Target, a MaoC family dehydratase from Alphaproteobacteria: MREIAFEEIPGLVGQEICLSDWLEVDQAMIDRFAAATGDHQWIHVDVPRATAEIGGTIAHGYLTLSLIPRLAESRWRLRGEGRRINYGLDRLRFITPVPSGGRVRLRQTLAAVEPSGEGLRLAIDSVMELDGAARPAFAARNILLIFPG

Starting binder, a nanobody: EVQLLESGGGLVQAGDSLRLSCAASGRTSSVFAMGWFRQAPGKEREFVAAISIRGGSTYYADSVKGRFTISRDNAKNTVYLQMNSLKPEDTAIYYCAAMSFPDDDGPPNLLFRTYWGQGTQVTVSS

Predicted starting complex, target first:
């Protein structure tokens, strides 16, 4: 866990601010996401068919995106101050399907910082790496709003 | 490429146990899962069990749940299928499978690649 003072954020532009531990995306996680969202397409939930036809079930792309807050918060937080708000994404590309049983980890670099009222608007380049794959699961530019409190 | 070598098949009686082994060699770094399929005469190849190589999560076909256990030894790049309470319906050629990420830069809609062993016969007599 790295604590970052509000005042030091602009000086971190260009630096890697997160490299998480690996997290397994297992079939139970995928099934719970399918139940939560109603997306029960066979490529996500029908293990025998998907394994035979495409080599395994795959996580929903949005499930993998949804892991960013959990993985980022395992590595950094704002020291003793306000809140981080997921404001949006400037871009997102899903690149490599994440199979059931695959492992992902989050790598983040602070790309830009701008004033936003009493807080800061951070652009963070996020790459969800996929263990054993030549390319990541996805690449995105996340936009966070940070407020001092 | 990935090569798979199965062993441990044979002739047993109903109710007996048998343990299959599958050793993987070659470019195993992109293998994310290994498993077992089986094919009885005149039938299609069917899924039996799979295990994730890094995380160890397991999945089983309903027909073998509670009787079969898949496990791994990552130091030896080997997976095992422990088959208990065998039934004549389990008679089949058992194929090891390794599921891997593709290693080319092709279009983003690439499927995973599956490598197959040559199979090992399991025969369960009444």
């Amino acid at each position: 866990m790295r604590e970052i003072a509000f005042e030091e954020i602009p000086g971190l532009v260009g630096q890697e601010i997160c490299l998480s531990d690996w997290l397994e995306v297992d079939q139970a996680m995928i099934d719970r996401f399918a139940a939560a969202t109603g997306d029960h397409q066979w490529i996500h939930v029908d293990v025998p068919r998907a394994t035979a036809e495409i080599g395994g079930t795959i996580a929903h792309g949005y499930l993998t995106l949804s892991l960013i807050p959990r993985l980022a918060e395992s590595r950094w937080r704002l020291r003793g101050e306000g809140r981080r708000i997921n404001y949006g994404l400037d871009r997102l590309r899903f690149i490599t399907p994440v199979p059931s049983g695959g492992r992902v980890r989050l790598r983040q670099t602070l790309a830009a910082v701008e004033p936003s009222g009493e807080g800061l608007r951070l652009a963070i380049d996020s790459v969800m790496e996929l263990d054993g794959a030549a390319r990541p699961a996805f690449a995105a530019r996340n936009i966070l709003l940070i407020f001092p409190g | 490429e990935v090569q798979l070598l199965e062993s441990g098949g044979g002739l047993v009686q109903a109710g007996d146990s048998l343990r299959l082994s599958c050793a993987a060699s070659g470019r195993t770094s992109s293998v994310f899962a290994m498993g077992w399929f089986r094919q009885a005469p005149g039938k299609e190849r069917e899924f039996v069990a799979a295990i994730s190589i890094r995380g160890g999560s397991t999945y089983y076909a309903d027909s073998v749940k509670g009787r079969f256990t898949i496990s791994r030894d990552n130091a030896k790049n080997t997976v095992y299928l422990q088959m208990n309470s065998l039934k004549p319906e389990d008679t089949a050629i058992y194929y090891c499978a390794a599921m891997s990420f593709p290693d080319d830069d092709g279009p983003p809609n690439l499927l995973f690649r599956t490598y197959w062993g040559q199979g090992t016969q399991v025969t369960v007599s009444s």

The site combined a helical stretch of the target, Val47 to Ile54, with loops around Gly55, Pro97, Pro99 and Leu130 to Arg135. The nanobody's framework residues Phe37 and Phe47 lay against the helix. Its CDR2 faced a polar patch containing the target's Glu24, Arg103 and Asp131, while CDR3 covered the loops, mostly with hydrophobic side chains. Residues are numbered sequentially along each chain, not by an antibody scheme.

All structures and binding outcomes here were computed, not measured. Each mutant was compared with the working design, the best one up to that point.

## Mutant 1: S57I + L110I

The S57I + L110I mutant's predicted grip was far looser than the starting design's. Ser57 in CDR2 had hydrogen-bonded to the target's Glu24, which isoleucine's side chain cannot do, while Leu110 in CDR3 had only grazed the target's Pro97. The mutant could not be placed reliably, and either substitution might have been responsible.

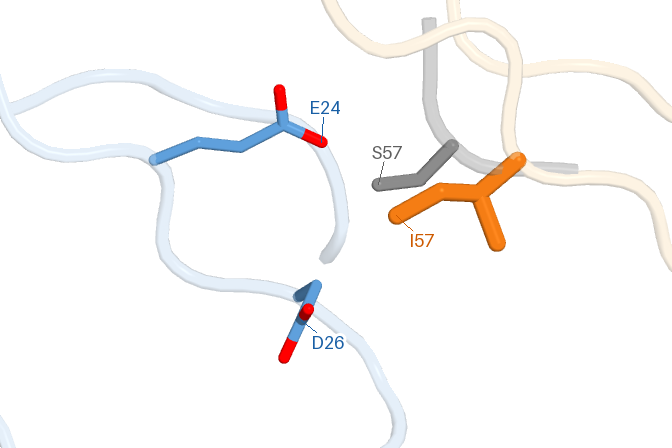
S57I beside the target's Glu24 and Asp26, with the old side chain gray, the new one orange and target residues blue. Here and below, any dashes link polar atoms that lie close in one sampled model; some don't hold up in repeat predictions, and the text doesn't count them.

## Mutant 2: S29A + G55N + S57G

Introduced into the working design, S29A + G55N + S57G produced a large predicted loss in binding. The binder's Ser29 and Gly55 had only brushed the target's Gly132 and Glu24, respectively. No dependable pose emerged. Replacing one glycine and adding another may have reshaped CDR2, besides removing the Ser57 hydroxyl.

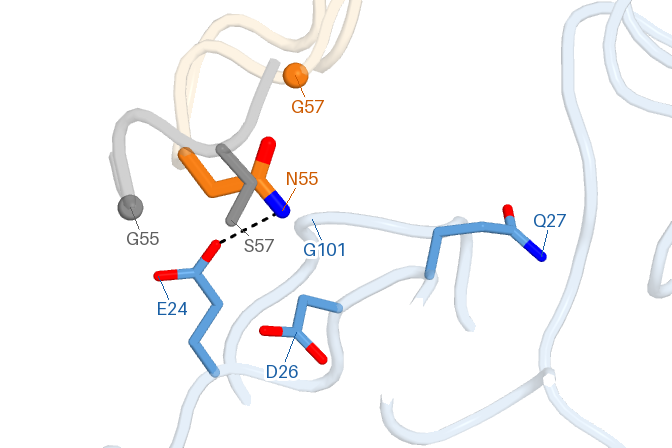
G55N and S57G near the target's Glu24, Asp26, Gln27 and Gly101.

## Mutant 3: S57D + F101P

Given S57D + F101P, the binder was expected to bind far worse. Phe101 in CDR3 had packed against the target's Thr96, Pro99, Leu130, Gly132 and Ala133. Proline would cover little of that surface and would constrain the backbone. With the pose uncertain, the effect of placing aspartate near the target's Glu24 could not be separated out.

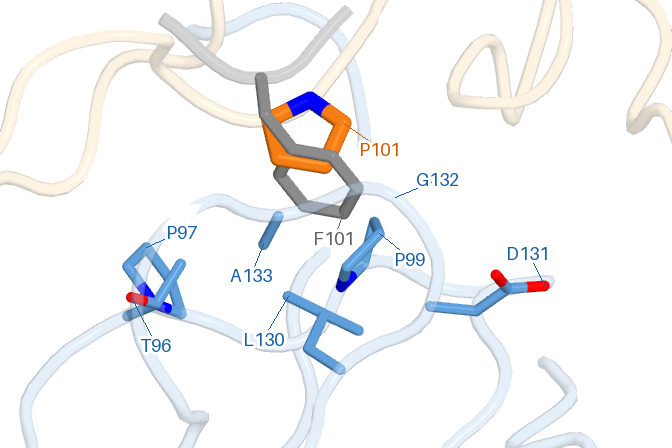
F101P among the target's Thr96, Pro99, Leu130, Gly132 and Ala133.

## Mutant 4: G55P + L111N

According to the prediction, G55P + L111N bound far worse than the working design. Proline restricts the CDR2 backbone where glycine had left it free, and asparagine is shorter and more polar than Leu111, which had rested on the target's Ile54. No credible complex was available to distinguish these effects.

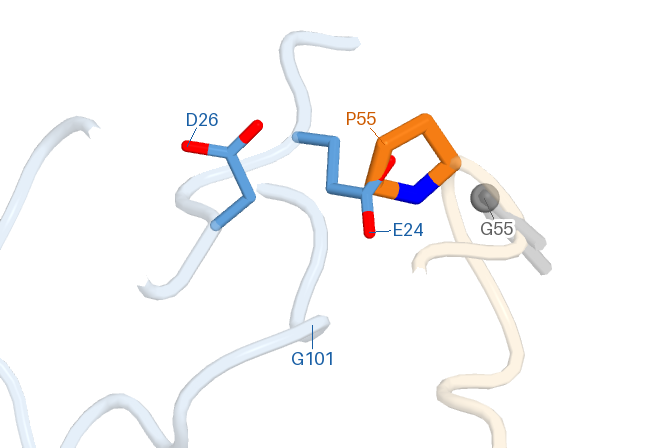
G55P, laid onto the earlier design's pose, near the target's Glu24, Asp26 and Gly101.

## Mutant 5: S52Y + M99V + P108W

The modelled grip of S52Y + M99V + P108W was much weaker than before, with no settled pose. The binder's Ser52 had hydrogen-bonded to the target's Glu24 and sat against its Gly101, where tyrosine may not fit. In CDR3, valine shortened a side chain that had reached the target's Gly55, and tryptophan added bulk at a glancing contact with its Ile95.

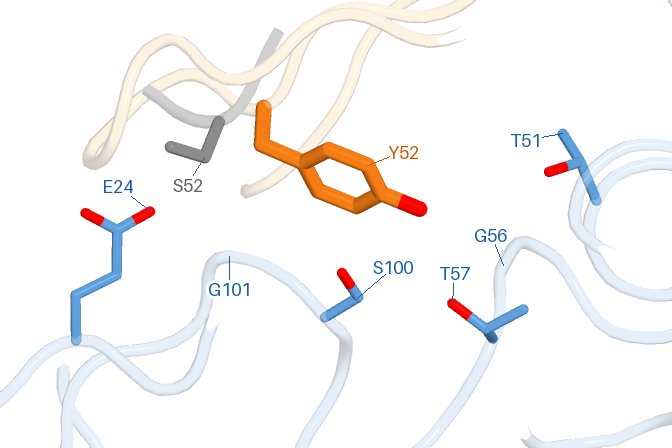
S52Y with the target's Glu24, Thr51, Ser100 and Gly101.

## Mutant 6: F32W

On its own, F32W produced a predicted loss in binding. Phe32 in CDR1 had packed on the target's Pro99, a common pairing of aromatic and proline rings. Tryptophan kept the aromatic character but left the pose uncertain, suggesting that its larger ring did not suit the space.

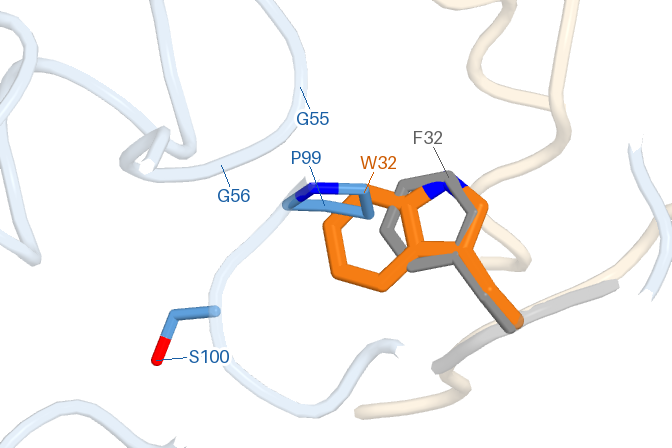
F32W beside the target's Gly55, Gly56, Pro99 and Ser100.

## Mutant 7: F101I + G106A + L111I

With F101I + G106A + L111I, the binder was expected to bind worse. These CDR3 substitutions were all nonpolar, yet no reliable pose survived. Isoleucine may have been a poor replacement for the flat Phe101 ring, although branching at 111, against the target's Ile54, or a methyl at 106, near its Arg135, could also have contributed.

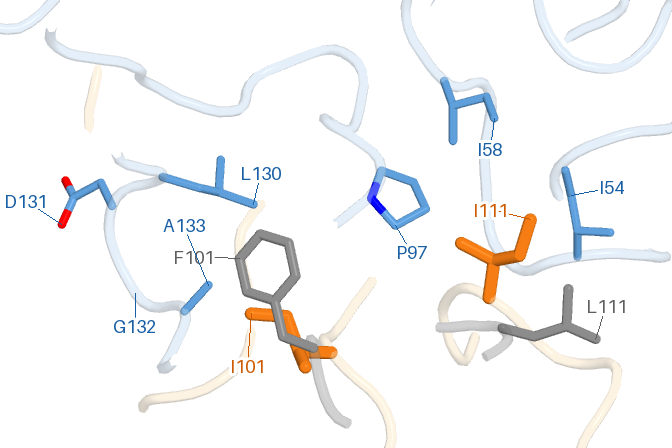
F101I and L111I with the target's Ile54, Ile58, Pro97, Leu130 and Ala133.

## Mutant 8: S30H

The prediction had S30H binding about as well as the working design. Histidine in CDR1 skimmed the target's Gly132 just as serine had, consistent with a peripheral position. A backbone hydrogen bond from the binder's Asp105 to the target's Arg135 disappeared at no evident cost. The substitution was not kept.

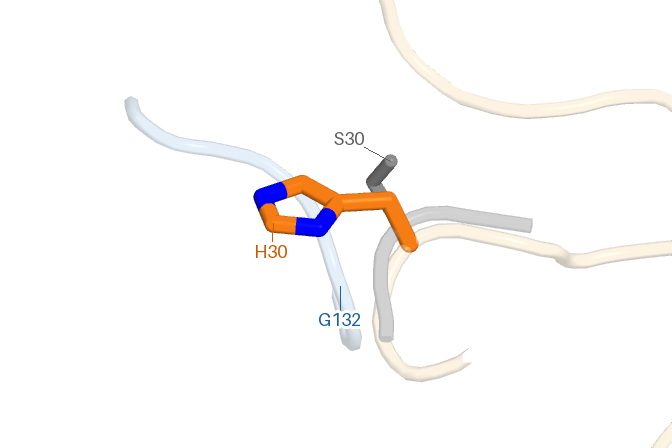
S30H next to the target's Gly132.

## Mutant 9: F101S

The F101S mutant's computed grip was far looser than before, and its placement was unreliable. This isolated the binder's position 101. A small, polar serine could hardly replace a ring spanning the target's Pro99 and Leu130 loops, so that packing was probably an anchor of the interface.

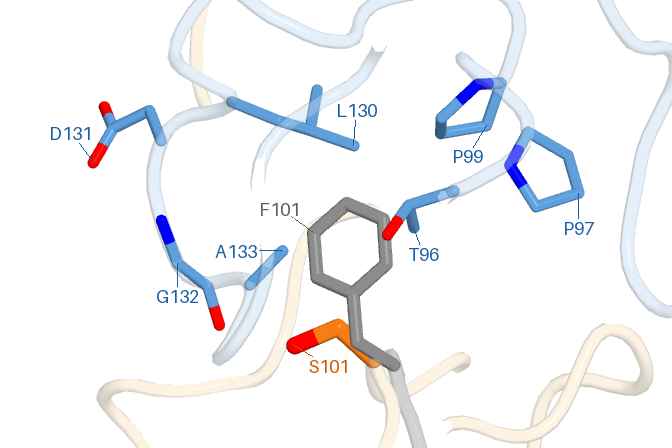
F101S, laid onto the earlier design's pose, among the target's Thr96, Pro99, Leu130 and Ala133.

## Mutant 10: F101L + G106D

In the working design, F101L + G106D caused a predicted loss in binding. Leucine kept position 101 hydrophobic, and aspartate put a complementary charge where glycine had brushed the target's Arg135, but no trustworthy pose resulted. As with isoleucine, the ring's shape may have been missed, though G106D was not tested alone.

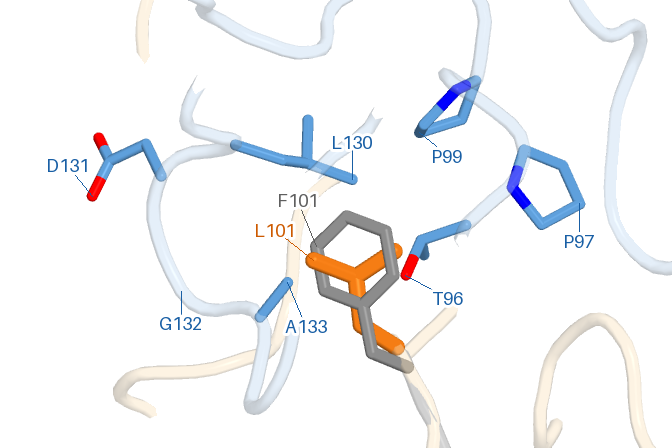
F101L facing the target's Thr96, Pro99, Leu130 and Ala133.

## Mutant 11: L111K

Given L111K, the binder was expected to bind far better, and this became the working design. The contacts did not explain the gain. Lysine touched the target's Ile54 more lightly than leucine had, and the binder's Asp105 lost its backbone hydrogen bond to the target's Arg135. A positive charge might suit the nearby target residue Glu53, but no salt bridge was seen.

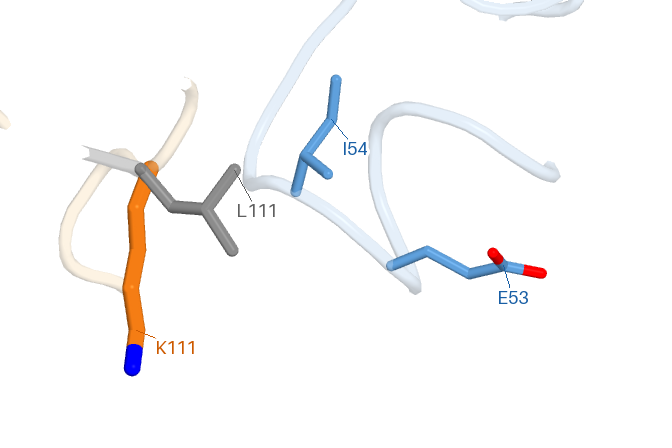
L111K beside the target's Glu53 and Ile54.

## Mutant 12: A33L + M99F + G106M

According to the prediction, A33L + M99F + G106M bound better than the working design, and all were carried forward. Each enlarged a nonpolar residue of the binder. Leu33 brushed the target's Thr51, Gly55 and Gly56, where alanine had made no steady contact. Phe99 kept methionine's packing on Gly55 and added Thr51, while Met106 lay on the target's Thr96 and Pro97.

The binder's Tyr59 also gained a hydrogen bond to the target's Ser100, and its Asp105 a salt bridge to Arg135. Fuller packing plausibly helped, but no single substitution could be credited.

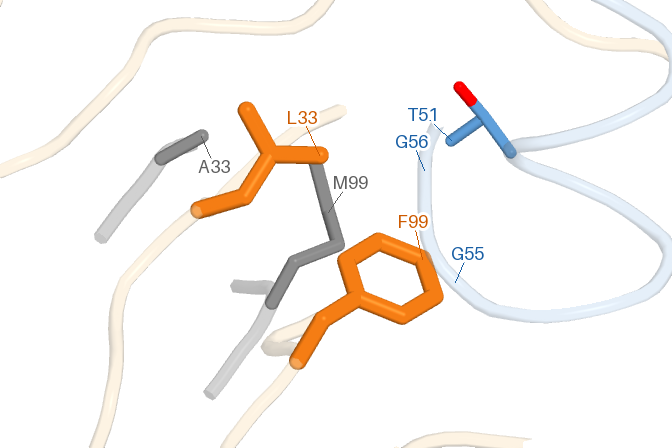
M99F and A33L against the target's Thr51, Gly55 and Gly56.

## Mutant 13: P107G + N109P

The predicted grip of P107G + N109P was looser than before. In CDR3, Gly107 came within touching distance of the target's Arg135, and Pro109 packed on its Pro97, whereas asparagine had grazed Ile54. The binder's Phe47 and Ser52 picked up contacts with the target's Val47 and Glu24, but Met106 lost its packing on Thr96 and Pro97. Moving the proline probably rearranged the loop at Met106's expense.

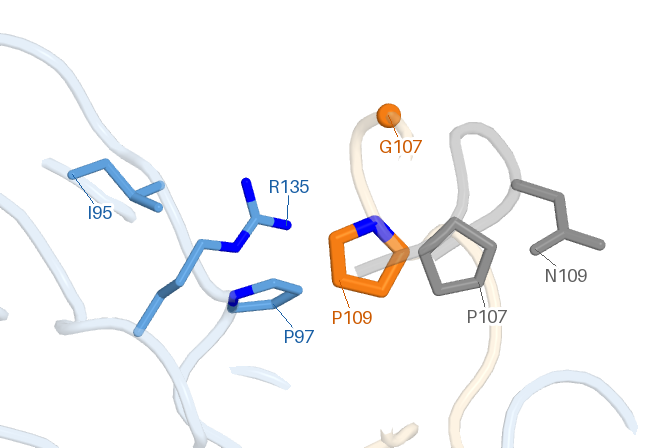
N109P and P107G near the target's Ile95, Pro97 and Arg135, with the old binder laid onto the new pose.

## Mutant 14: S30N + D104P + F112L

Together, S30N + D104P + F112L produced a large loss in modelled binding and left the pose unresolved. The binder's Ser30 and Asp104 had been marginal contacts. Its Phe112, however, had packed on the target's Gly55, Ile58, Pro97 and Pro99, and formed a backbone-to-backbone hydrogen bond with Ile54. Leucine may have underfilled that site, though the new proline could also have distorted CDR3.

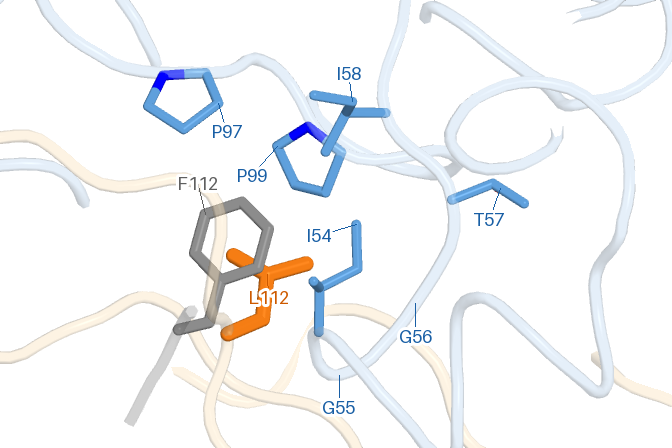
F112L among the target's Ile54, Gly55, Ile58, Pro97 and Pro99.

## Mutant 15: L33R + S100G + N109S

With L33R + S100G + N109S, the binder was expected to bind worse. Arg33 replaced leucine's light contacts with hydrogen bonds to the target's Thr51 and Ser100 backbone. The binder's position 100 still made no steady contact, and Ser109 just reached the target's Pro97.

The binder's Tyr59 gained the target's Pro48 but lost Gln27 and its hydrogen bond to Ser100, while Met106 slipped off Thr96. The new hydrogen bonds apparently did not repay these shifts, or perhaps the cost of partly burying a charge.

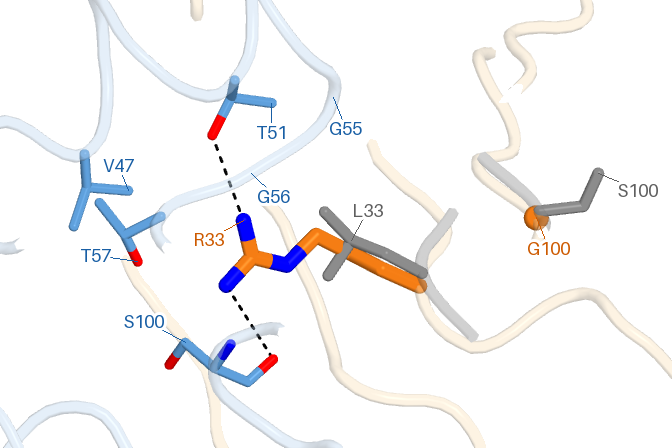
L33R and S100G near the target's Val47, Thr51, Gly55 and Ser100.

## Mutant 16: G55S + M106G + K111G

The prediction put G55S + M106G + K111G far below the working design, without a convincing pose. The glycines removed CDR3 side chains that by then packed on the target's Thr96, Pro97 and Ile54, and probably loosened the loop. Serine also displaced the CDR2 glycine near the target's Glu24 and Gly101, so the cause remained ambiguous.

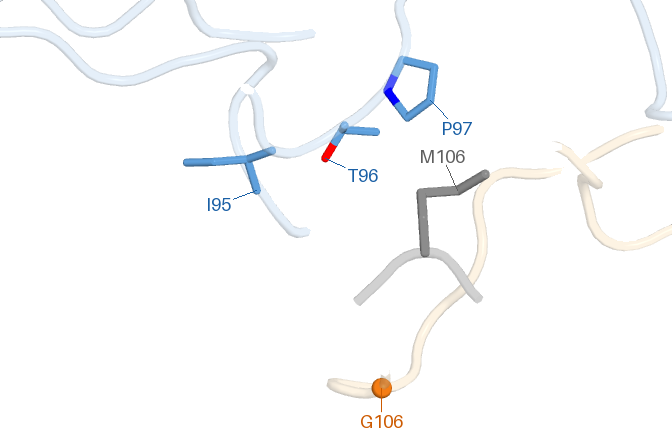
M106G, laid onto the earlier design's pose, beside the target's Ile95, Thr96 and Pro97.

## Mutant 17: S52T + S57D

The S52T + S57D mutant's predicted grip was tighter than before, and both substitutions were kept. In the working design, both CDR2 serines had been making only slight contact. Thr52 now packed on the target's Gly101, plausibly helped by its extra methyl. Asp57 sat near the like charges of the target's Glu24 and Asp26, and the binder's Tyr59 lost its hydrogen bond to Ser100. The contacts thus explained the gain poorly, but a serine at 57 was evidently dispensable here.

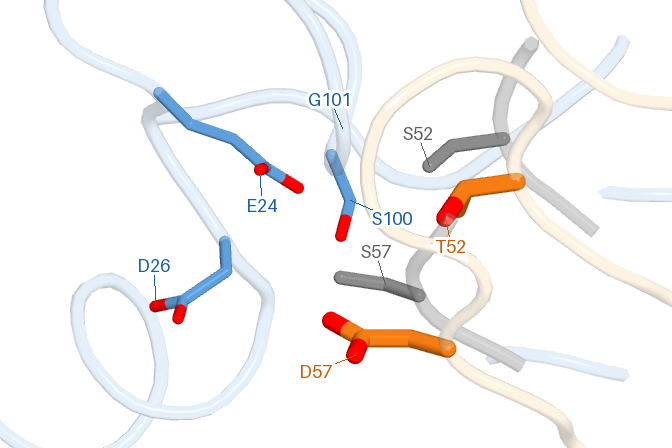
S52T and S57D with the target's Glu24, Asp26, Ser100 and Gly101.

## The resulting design

The best design carried A33L + S52T + S57D + M99F + G106M + L111K. It had a confidently modelled interface and was predicted to bind far better than the starting nanobody.

Final sequence: EVQLLESGGGLVQAGDSLRLSCAASGRTSSVFLMGWFRQAPGKEREFVAAITIRGGDTYYADSVKGRFTISRDNAKNTVYLQMNSLKPEDTAIYYCAAFSFPDDDMPPNLKFRTYWGQGTQVTVSS

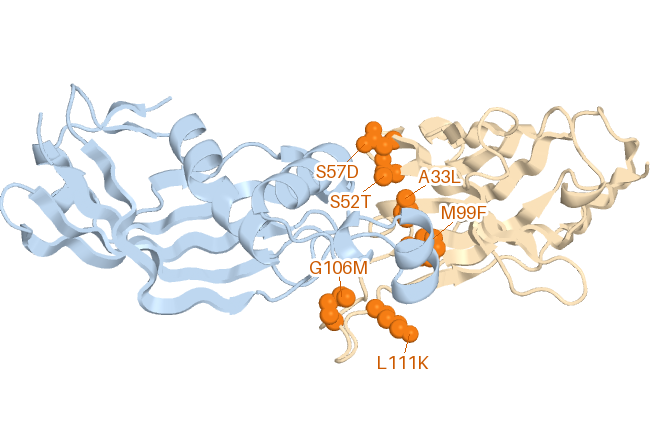
The final complex, with the target pale blue, the binder pale orange and side chains that differ from the start as orange spheres.

## What this target wants

The predictions favored broad nonpolar coverage of the target's proline- and glycine-containing loops. The binder's Phe101 bridged the Pro99 and Leu130 loops, Phe112 covered Gly55, Ile58, Pro97 and Pro99, and Phe32 also met Pro99. The evidence for phenylalanine was strongest at 101. Larger hydrophobic residues at binder positions 33, 99 and 106 were favored as a group, and lysine at 111 gave the largest predicted gain, for reasons that remained unclear.

Around this core, the binder's Phe37, Phe47 and Tyr59 lay along the target's helix, and its Arg54 and Asp105 formed salt bridges with the target's Asp131 and Arg135. None of these was substituted, so their importance was inferred from the models. In CDR2, threonine at 52 and aspartate at 57 were favored as a pair.

The predictions argued against shrinking Phe101 or enlarging Phe32. Less certainly, because other substitutions came along, they disfavored replacing the binder's Phe112 or Gly55, putting a bulky ring at 52, and adding or moving prolines in CDR3. New hydrogen bonds did not improve predicted binding when established packing was disturbed along with them.